# An antibody against an SCP2 domain

A phenylalanine on a helix, with a second one right beside it, is the landmark of this site on an SCP2 domain-containing protein from a bilaterian animal. The binder is an antibody Fv.

Target: MAQPKDFRVSVLFEILEGQLKQSGKPFVDKVKGTFCFKIKKDGKMGVWVVDMKNGSGSVKYDPKGKAEVTITIDDEDFIKLLTNELNPQQAFFQGKMKLAGNLGLAMRMKALESQLRPKL

Starting antibody: VH: QVQLVQSGAEVAKPGTSVKLSCKASGYILTNANVQWVKQRPGQGLEWIGTISTVEGDTGYAQKFQGKATLTADKSSKTVYMHLSSLASEDSAVYYCARTELLLDILSSYWGQGTSVTVSS VL: DIVMTQSHLSMSTSLGDPVSITCKASQDVDDLLAWYQQKPGQSPRRLIYSASTRDIGVPDRFTGSGAGTDFTFTISSVQAEDLAVYYCQQEYSNIHTFGGGTKLEIK

Computed backbone of the complex, before any changes:
């Protein structure tokens, strides 16, 4: 069973969770959606559910998690997106990022991206 | 640029079924939703259901549960709608529409419509 | 299913005048609402998505506003080619419901 520590991005989700606990309400009010991140690394898949719809928001590692929007991407590629080494448009065209569910809500991922862009 | 081409007009007897197709041509994104819409003569638009071209997940309006079934063939870029147990109220024009997310733009493409006539 | 209500089945206006069409949702749909134009004999065309974002190529006389349950679509100066039926559609839920449509007539 894949564990959060198997993925480089787990630190970013921990940072996001902390930011939501401190002052998540303004971001929840802007996003109003739930997001399921399926992260691939070394044949394993980690699943984080980011709730930006209820309360002040939450982040949960949940291998059976579901959400209104599902994002599937490799661990390394997700890091590259956050460090601007990979262009989001090219990631879609190259099939590196799969996106399913409510595409109108998916457009709000830019607000989540800014919360996941710590100093790297 | 995406173009959606729908199959030709159908004339069918009550109690039978038809299978309509919606084929995408041009450069398409792999991450898309295709929805189907019904319009009876002189009446408004009715949303039938949607299918994800990535995961194949479907959703249907309550009125069309058991009436419509959506499937996708990724290799041919074609989505199908099967209408069962045809009755006079199923006589309508049926549209397919494809939604793709490209950066911050939510693209919308519509097929030309397929006329279904149910007559004895 | 979320019910979308357009209170006016038709509206009549003069060329050059503004017109506003309303749409009310049975529950909060945030700003996940689109406006469609359907000219006689044609497929629907989306003009506005996310309540206020114009699609590429849509003239700036077409605007949308609102959030939550109350939405307005406005044509600032009606032109002859705007003769159509206008529909709202919510995309908040997994079931994307249309309003009943409002027919715009030019007198």

The structures and binding effects described here are all computed, not measured. Antibody residues are marked heavy or light and numbered sequentially along each chain; unmarked residues are the target's.

That phenylalanine is Phe92. The site runs from its helix through a strand bearing Lys98, Leu99 and Ala100, then a short loop, into a helix carrying Leu103, Met107 and Arg108. Initially, the heavy chain covers the first helix and the strand, both chains share the second helix, and light-chain aspartates pair with Lys32 and Arg108. Each variant is compared with the baseline, the best design so far.

## The loops around the two helices

Swapping light serine 50 to proline, in CDR-L2, makes predicted binding weaker. The serine has no steady contact to lose, yet the variant cannot be placed reliably on the target. Proline may distort the backbone beside light Tyr49, which lies against Met107.

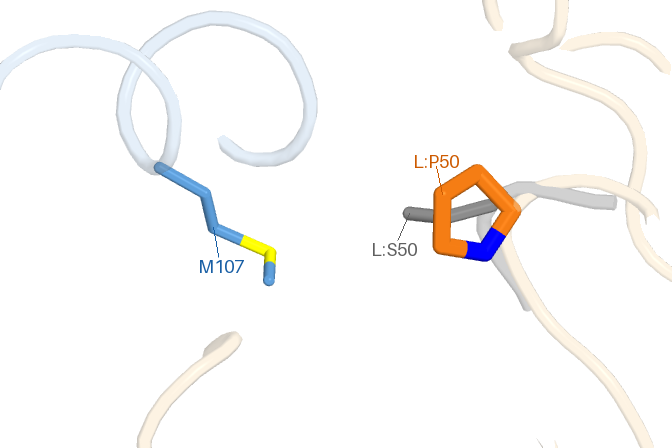
Light serine 50 to proline near Met107, overlaid on the baseline pose, with the old side chain gray, the new one orange and target residues blue. Dashes in these pictures mark polar contacts in a single prediction; the text follows the consensus of the predictions, so the two can differ.

With heavy leucine 29 to asparagine and heavy leucine 103 to proline, predicted binding is much stronger. In CDR-H1, the asparagine grazes Phe92, where the leucine had no lasting contact. In CDR-H3, the proline exchanges the leucine's packing against Pro88 and Gln89 for Gln89 and Phe92. A compact, rigid ring plausibly suits the aromatic face, though the credit cannot be divided. Both swaps enter the baseline.

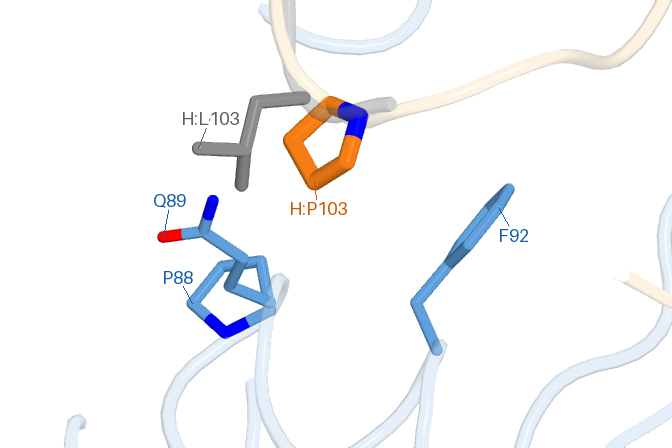
Heavy leucine 103 to proline, with Pro88, Gln89 and Phe92.

Combining heavy asparagine 31 to arginine with light tyrosine 92 to aspartate is predicted to destabilize the complex severely. No dependable pose emerges. In the baseline, this CDR-H1 asparagine packs against Lys98 and Leu99 and hydrogen-bonds to the backbone of Met97 and Leu99, a geometry arginine is probably too long to reproduce. The CDR-L3 tyrosine hydrogen-bonds to Lys53, which aspartate may not reach. Either swap could be responsible.

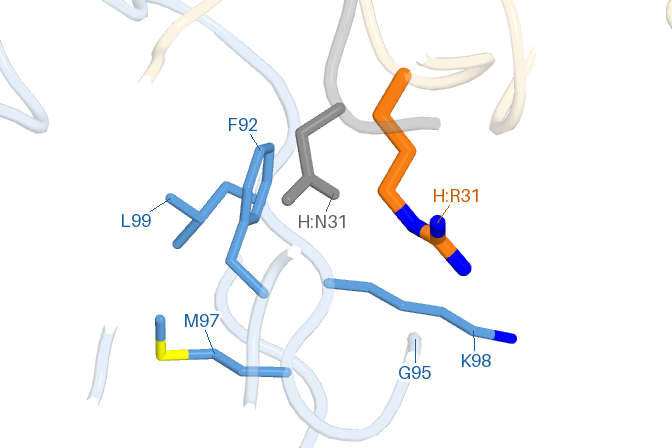
Heavy asparagine 31 to arginine, with Phe92, Met97, Lys98 and Leu99.

Two CDR-H3 swaps, heavy leucine 102 to phenylalanine and heavy leucine 106 to glycine, leave predicted binding far weaker. The first leucine rests on Phe93 and the second on Leu103 and Met107; the variant's placement is uncertain. Glycine removes a hydrophobic side chain and loosens the loop, while phenylalanine may crowd the helix.

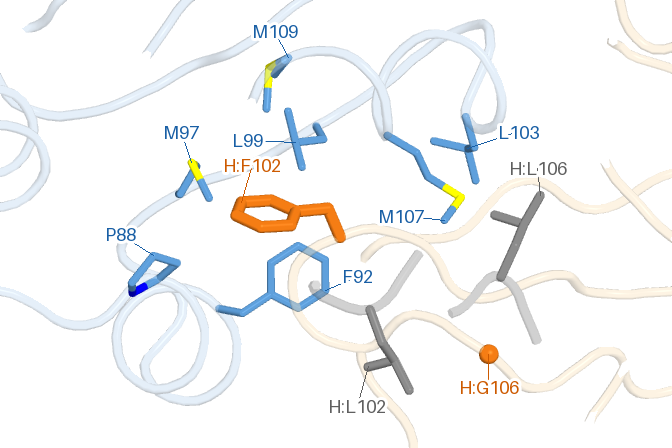
Heavy leucine 102 to phenylalanine and leucine 106 to glycine, overlaid on the baseline pose near Phe92, Leu103 and Met107.

Changing heavy leucine 101 to arginine, also in CDR-H3, is predicted to destabilize the complex. Arginine keeps the leucine's contacts with Leu99, Leu103 and Met107, and adds Phe92 and a hydrogen bond to the Ala106 backbone. Light Tyr49, however, loses Met107. The likely lesson is that extra contacts do not repay the cost of putting a charge among nonpolar side chains.

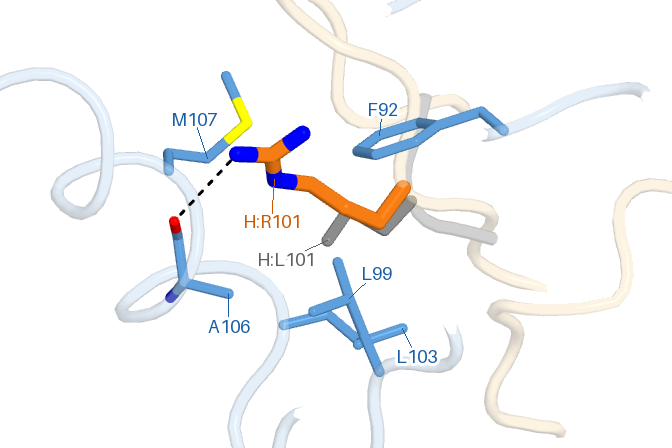
Heavy leucine 101 to arginine, with Phe92, Leu99, Leu103, Ala106 and Met107.

## The strand and the phenylalanine pair

Predicted binding is much weaker when heavy serine 52 to lysine accompanies heavy proline 103 to alanine. The CDR-H2 serine only brushes Ala100, while the proline sits against Gln89 and Phe92. With no trustworthy pose for the variant, I can only suggest that lysine lacks room, or that alanine gives up the ring's packing and rigidity.

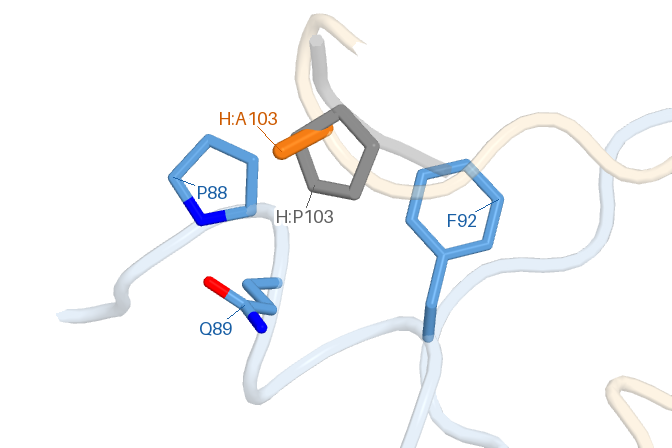
Heavy proline 103 to alanine, with Pro88, Gln89 and Phe92.

Heavy threonine 30 to proline, in CDR-H1, is predicted to stabilize the complex. Threonine makes no persistent contact, whereas proline lightly touches Phe92, Phe93 and Gly95. These contacts are slight, so the gain may also come from holding the loop in a suitable shape. The proline joins the baseline.

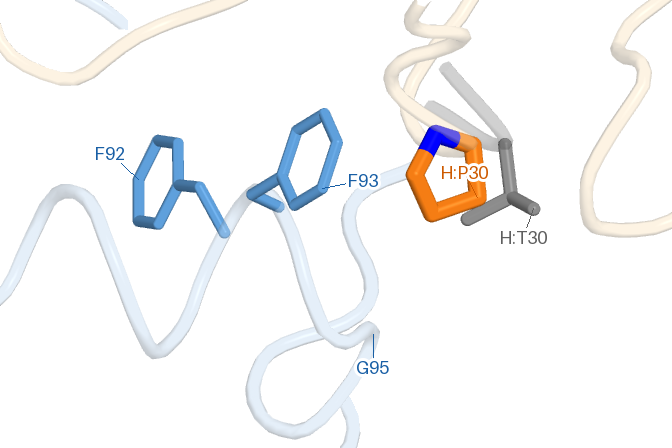
Heavy threonine 30 to proline, with Phe92, Phe93 and Gly95.

Taking that same position from heavy proline 30 to lysine gives weaker predicted binding. The light contacts with Phe92, Phe93 and Gly95 disappear, and lysine finds no steady replacement. Like threonine, it lacks the backbone constraint, which fits the idea that the ring itself matters.

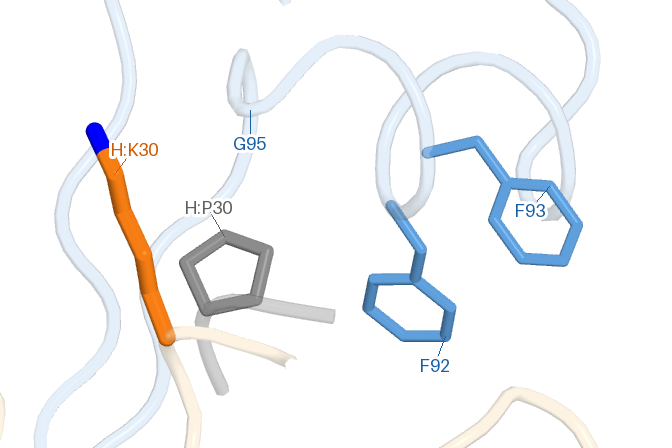
Heavy proline 30 to lysine, with Phe92, Phe93 and Gly95.

On its own, heavy serine 52 to tyrosine is predicted to destabilize the complex greatly. The serine sits at the edge of Ala100, and with tyrosine the antibody has no convincing placement. Both large residues tried here appear in much poorer variants, suggesting little room beside the strand, although only tyrosine is tested alone.

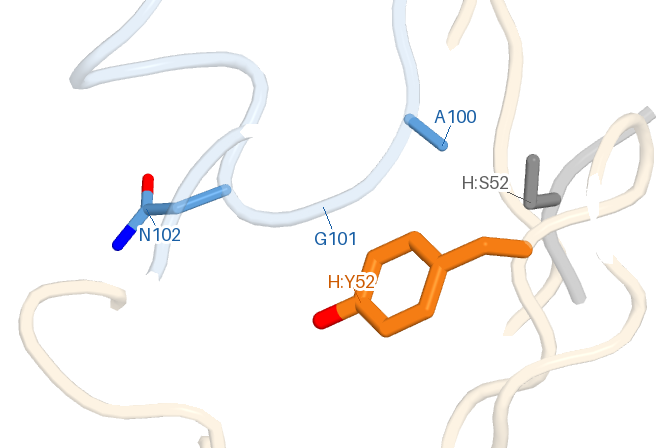
Heavy serine 52 to tyrosine, with Ala100, Gly101 and Asn102.

## The charged rim

Pairing heavy isoleucine 105 to phenylalanine with light aspartate 30 to proline leaves predicted binding essentially unchanged. In CDR-H3, the phenylalanine merely skims Met107, as isoleucine does. In CDR-L1, proline gives up a salt bridge with Arg108 and leans on Lys32, while light Tyr92 gains a hydrogen bond to the Lys32 backbone and packing against Leu105. Gains and losses may cancel. Neither swap is kept.

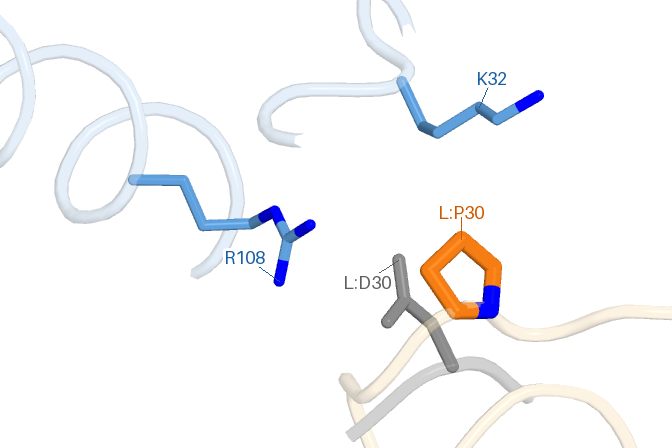
Light aspartate 30 to proline, with Lys32 and Arg108.

The next variant combines heavy aspartate 104 to tyrosine, heavy isoleucine 105 to methionine, heavy leucine 106 to glutamate and light glutamate 91 to leucine, and its predicted binding is far weaker. Its pose is unresolved. Tyrosine cannot keep the aspartate's salt bridge to Lys110, and glutamate brings charge to where leucine covers Leu103 and Met107; both are plausible causes. The isoleucine has only a glancing contact with Met107, and light Glu91, in CDR-L3, bonds to Asn102 through its backbone, so those swaps are harder to interpret.

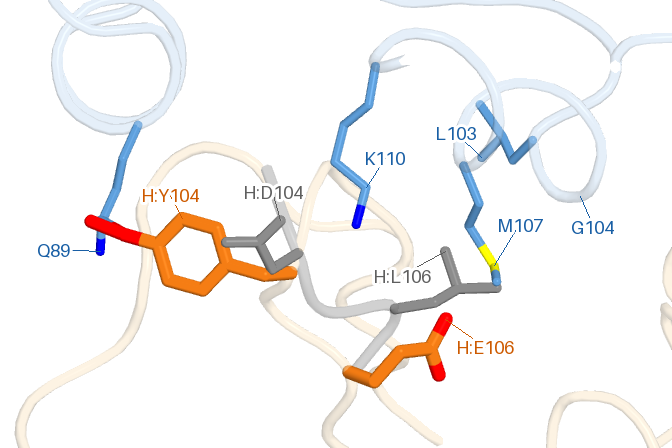
Heavy aspartate 104 to tyrosine and leucine 106 to glutamate, with Leu103, Met107 and Lys110.

## The hydrophobic center and its margins

Together, heavy asparagine 31 to aspartate, heavy proline 103 to threonine, light leucine 32 to methionine and light tyrosine 49 to isoleucine are predicted to destabilize the complex sharply. No reliable arrangement is found. Aspartate matches asparagine in size but lacks the amide that can donate a hydrogen bond to the strand's backbone. The other swaps replace the proline against Pro88, Gln89 and Phe92, the CDR-L1 leucine against Gly104, and the framework tyrosine against Met107. The blame cannot be assigned to any one.

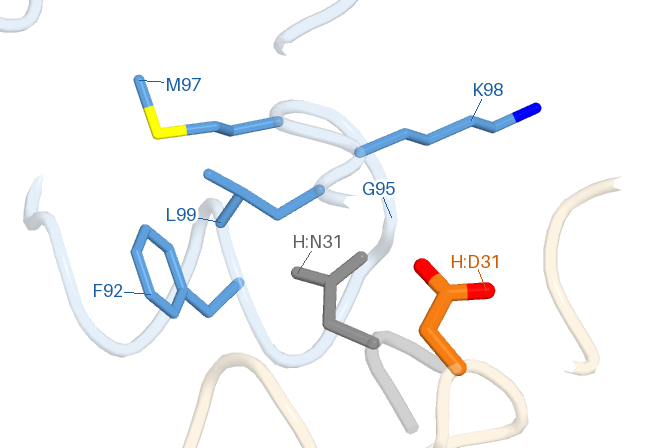
Heavy asparagine 31 to aspartate, overlaid on the baseline pose near Met97, Lys98 and Leu99.

For heavy leucine 101 to lysine, predicted binding is much weaker. In this baseline the leucine nestles among Phe92, Leu99, Leu103 and Met107, and the lysine variant has no well-defined pose. As with arginine, burying a positive charge is the likely problem, and lysine's more concentrated charge may be harder still to accommodate.

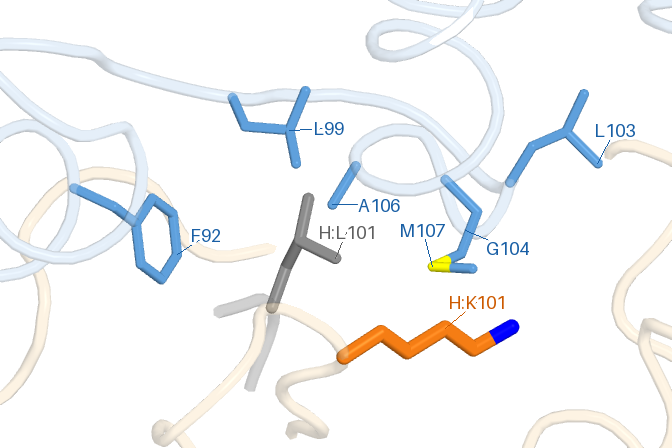
Heavy leucine 101 to lysine, with Phe92, Leu99, Leu103 and Met107.

One position along, heavy leucine 102 to threonine yields stronger predicted binding. The leucine by now only grazes Phe92, and threonine makes faint contact with both Gln89 and Phe92. So small a difference hardly explains the gain, though a shorter, more polar residue may suit this margin. The baseline takes the threonine.

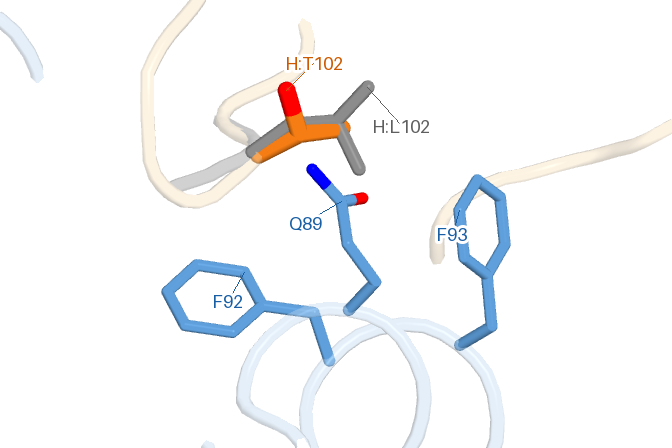
Heavy leucine 102 to threonine, with Gln89, Phe92 and Phe93.

A set comprising heavy isoleucine 28 to threonine, heavy threonine 53 to leucine, heavy serine 107 to asparagine and light aspartate 31 to glutamate is predicted to stabilize the complex. Heavy position 28, in CDR-H1, stays in faint contact with Phe93. Heavy positions 53 and 107, in CDR-H2 and CDR-H3, have no steady contact before or after. In CDR-L1, the aspartate's salt bridge to Arg108 dwindles to a touch with glutamate.

Elsewhere, light Leu32 loses Leu105 and light Tyr92 loses its bond to Lys53, while heavy Asn29 and heavy Asn31 now pack against Phe92, and heavy Pro30 against Gly95. Closer seating of CDR-H1 may outweigh the light-chain losses, but no single swap can be credited. All four are carried forward.

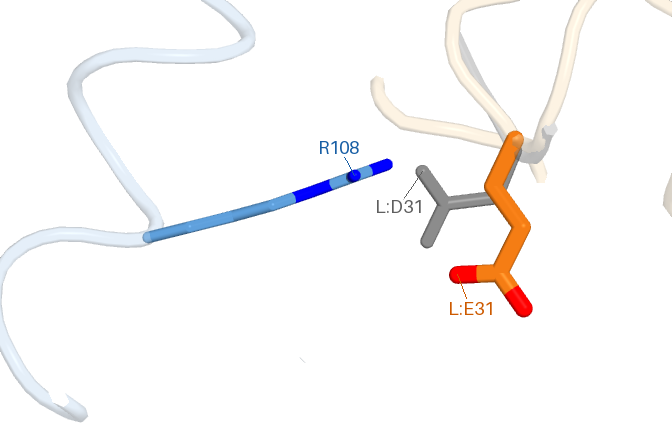
Light aspartate 31 to glutamate, with Arg108.

Heavy asparagine 31 to phenylalanine, made with heavy leucine 101 to arginine, leaves predicted binding far weaker. The model cannot settle on a pose. Phenylalanine has no side-chain groups to bond with the backbone of Met97 and Leu99, and arginine again brings charge toward Phe92, Leu99, Leu103 and Met107. Arginine is already unfavorable alone on an earlier baseline, so the phenylalanine's share is unclear.

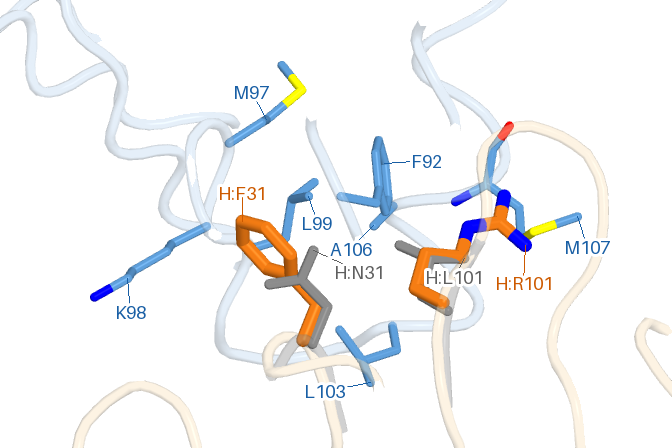
Heavy asparagine 31 to phenylalanine and leucine 101 to arginine, overlaid on the baseline pose near Phe92, Met97, Leu99 and Met107.

## What the site asks of an antibody

The best design carries heavy Thr28, Asn29, Pro30, Leu53, Thr102, Pro103 and Asn107, plus light Glu31. Its predicted binding is much stronger than the starting antibody's, and its interface is modelled with confidence.

Final antibody: VH: QVQLVQSGAEVAKPGTSVKLSCKASGYTNPNANVQWVKQRPGQGLEWIGTISLVEGDTGYAQKFQGKATLTADKSSKTVYMHLSSLASEDSAVYYCARTELTPDILNSYWGQGTSVTVSS VL: DIVMTQSHLSMSTSLGDPVSITCKASQDVDELLAWYQQKPGQSPRRLIYSASTRDIGVPDRFTGSGAGTDFTFTISSVQAEDLAVYYCQQEYSNIHTFGGGTKLEIK

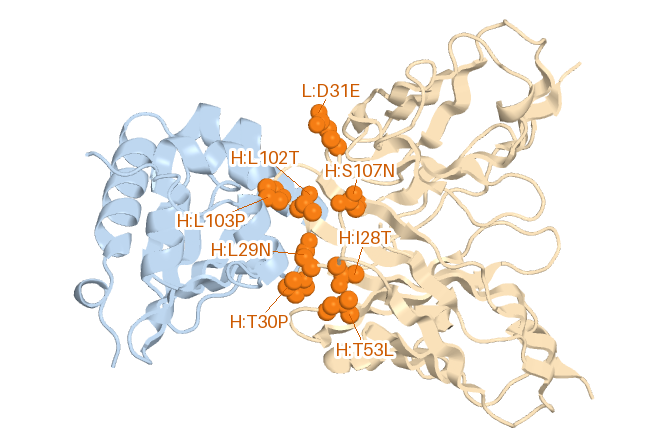
The final complex, with the target pale blue, the antibody pale orange and side chains that differ from the start as orange spheres.

The predictions favor nonpolar cover over Phe92, Leu99, Leu103 and Met107, with leucine at heavy 101 and, less directly tested, heavy Leu106 and light Tyr49. Around the phenylalanine pair they favor compact residues: proline at heavy 30, threonine at heavy 102, and heavy Asn29 with heavy Pro103, which are only introduced as a pair.

Along the strand and following loop, the favored design bonds to the target's backbone through the small amides of heavy Asn31 and heavy Asn33. Every variant replacing heavy Asn31 fares much worse, though always with other swaps present. At the rim, heavy Asp104 pairs with Lys110 and light Asp30 with Lys32 and Arg108, but the light-chain salt bridges appear negotiable.

The predictions argue against positive charge at heavy 101, bulk at heavy 52 and proline at light 50, and more tentatively against glycine or an acid at heavy 106.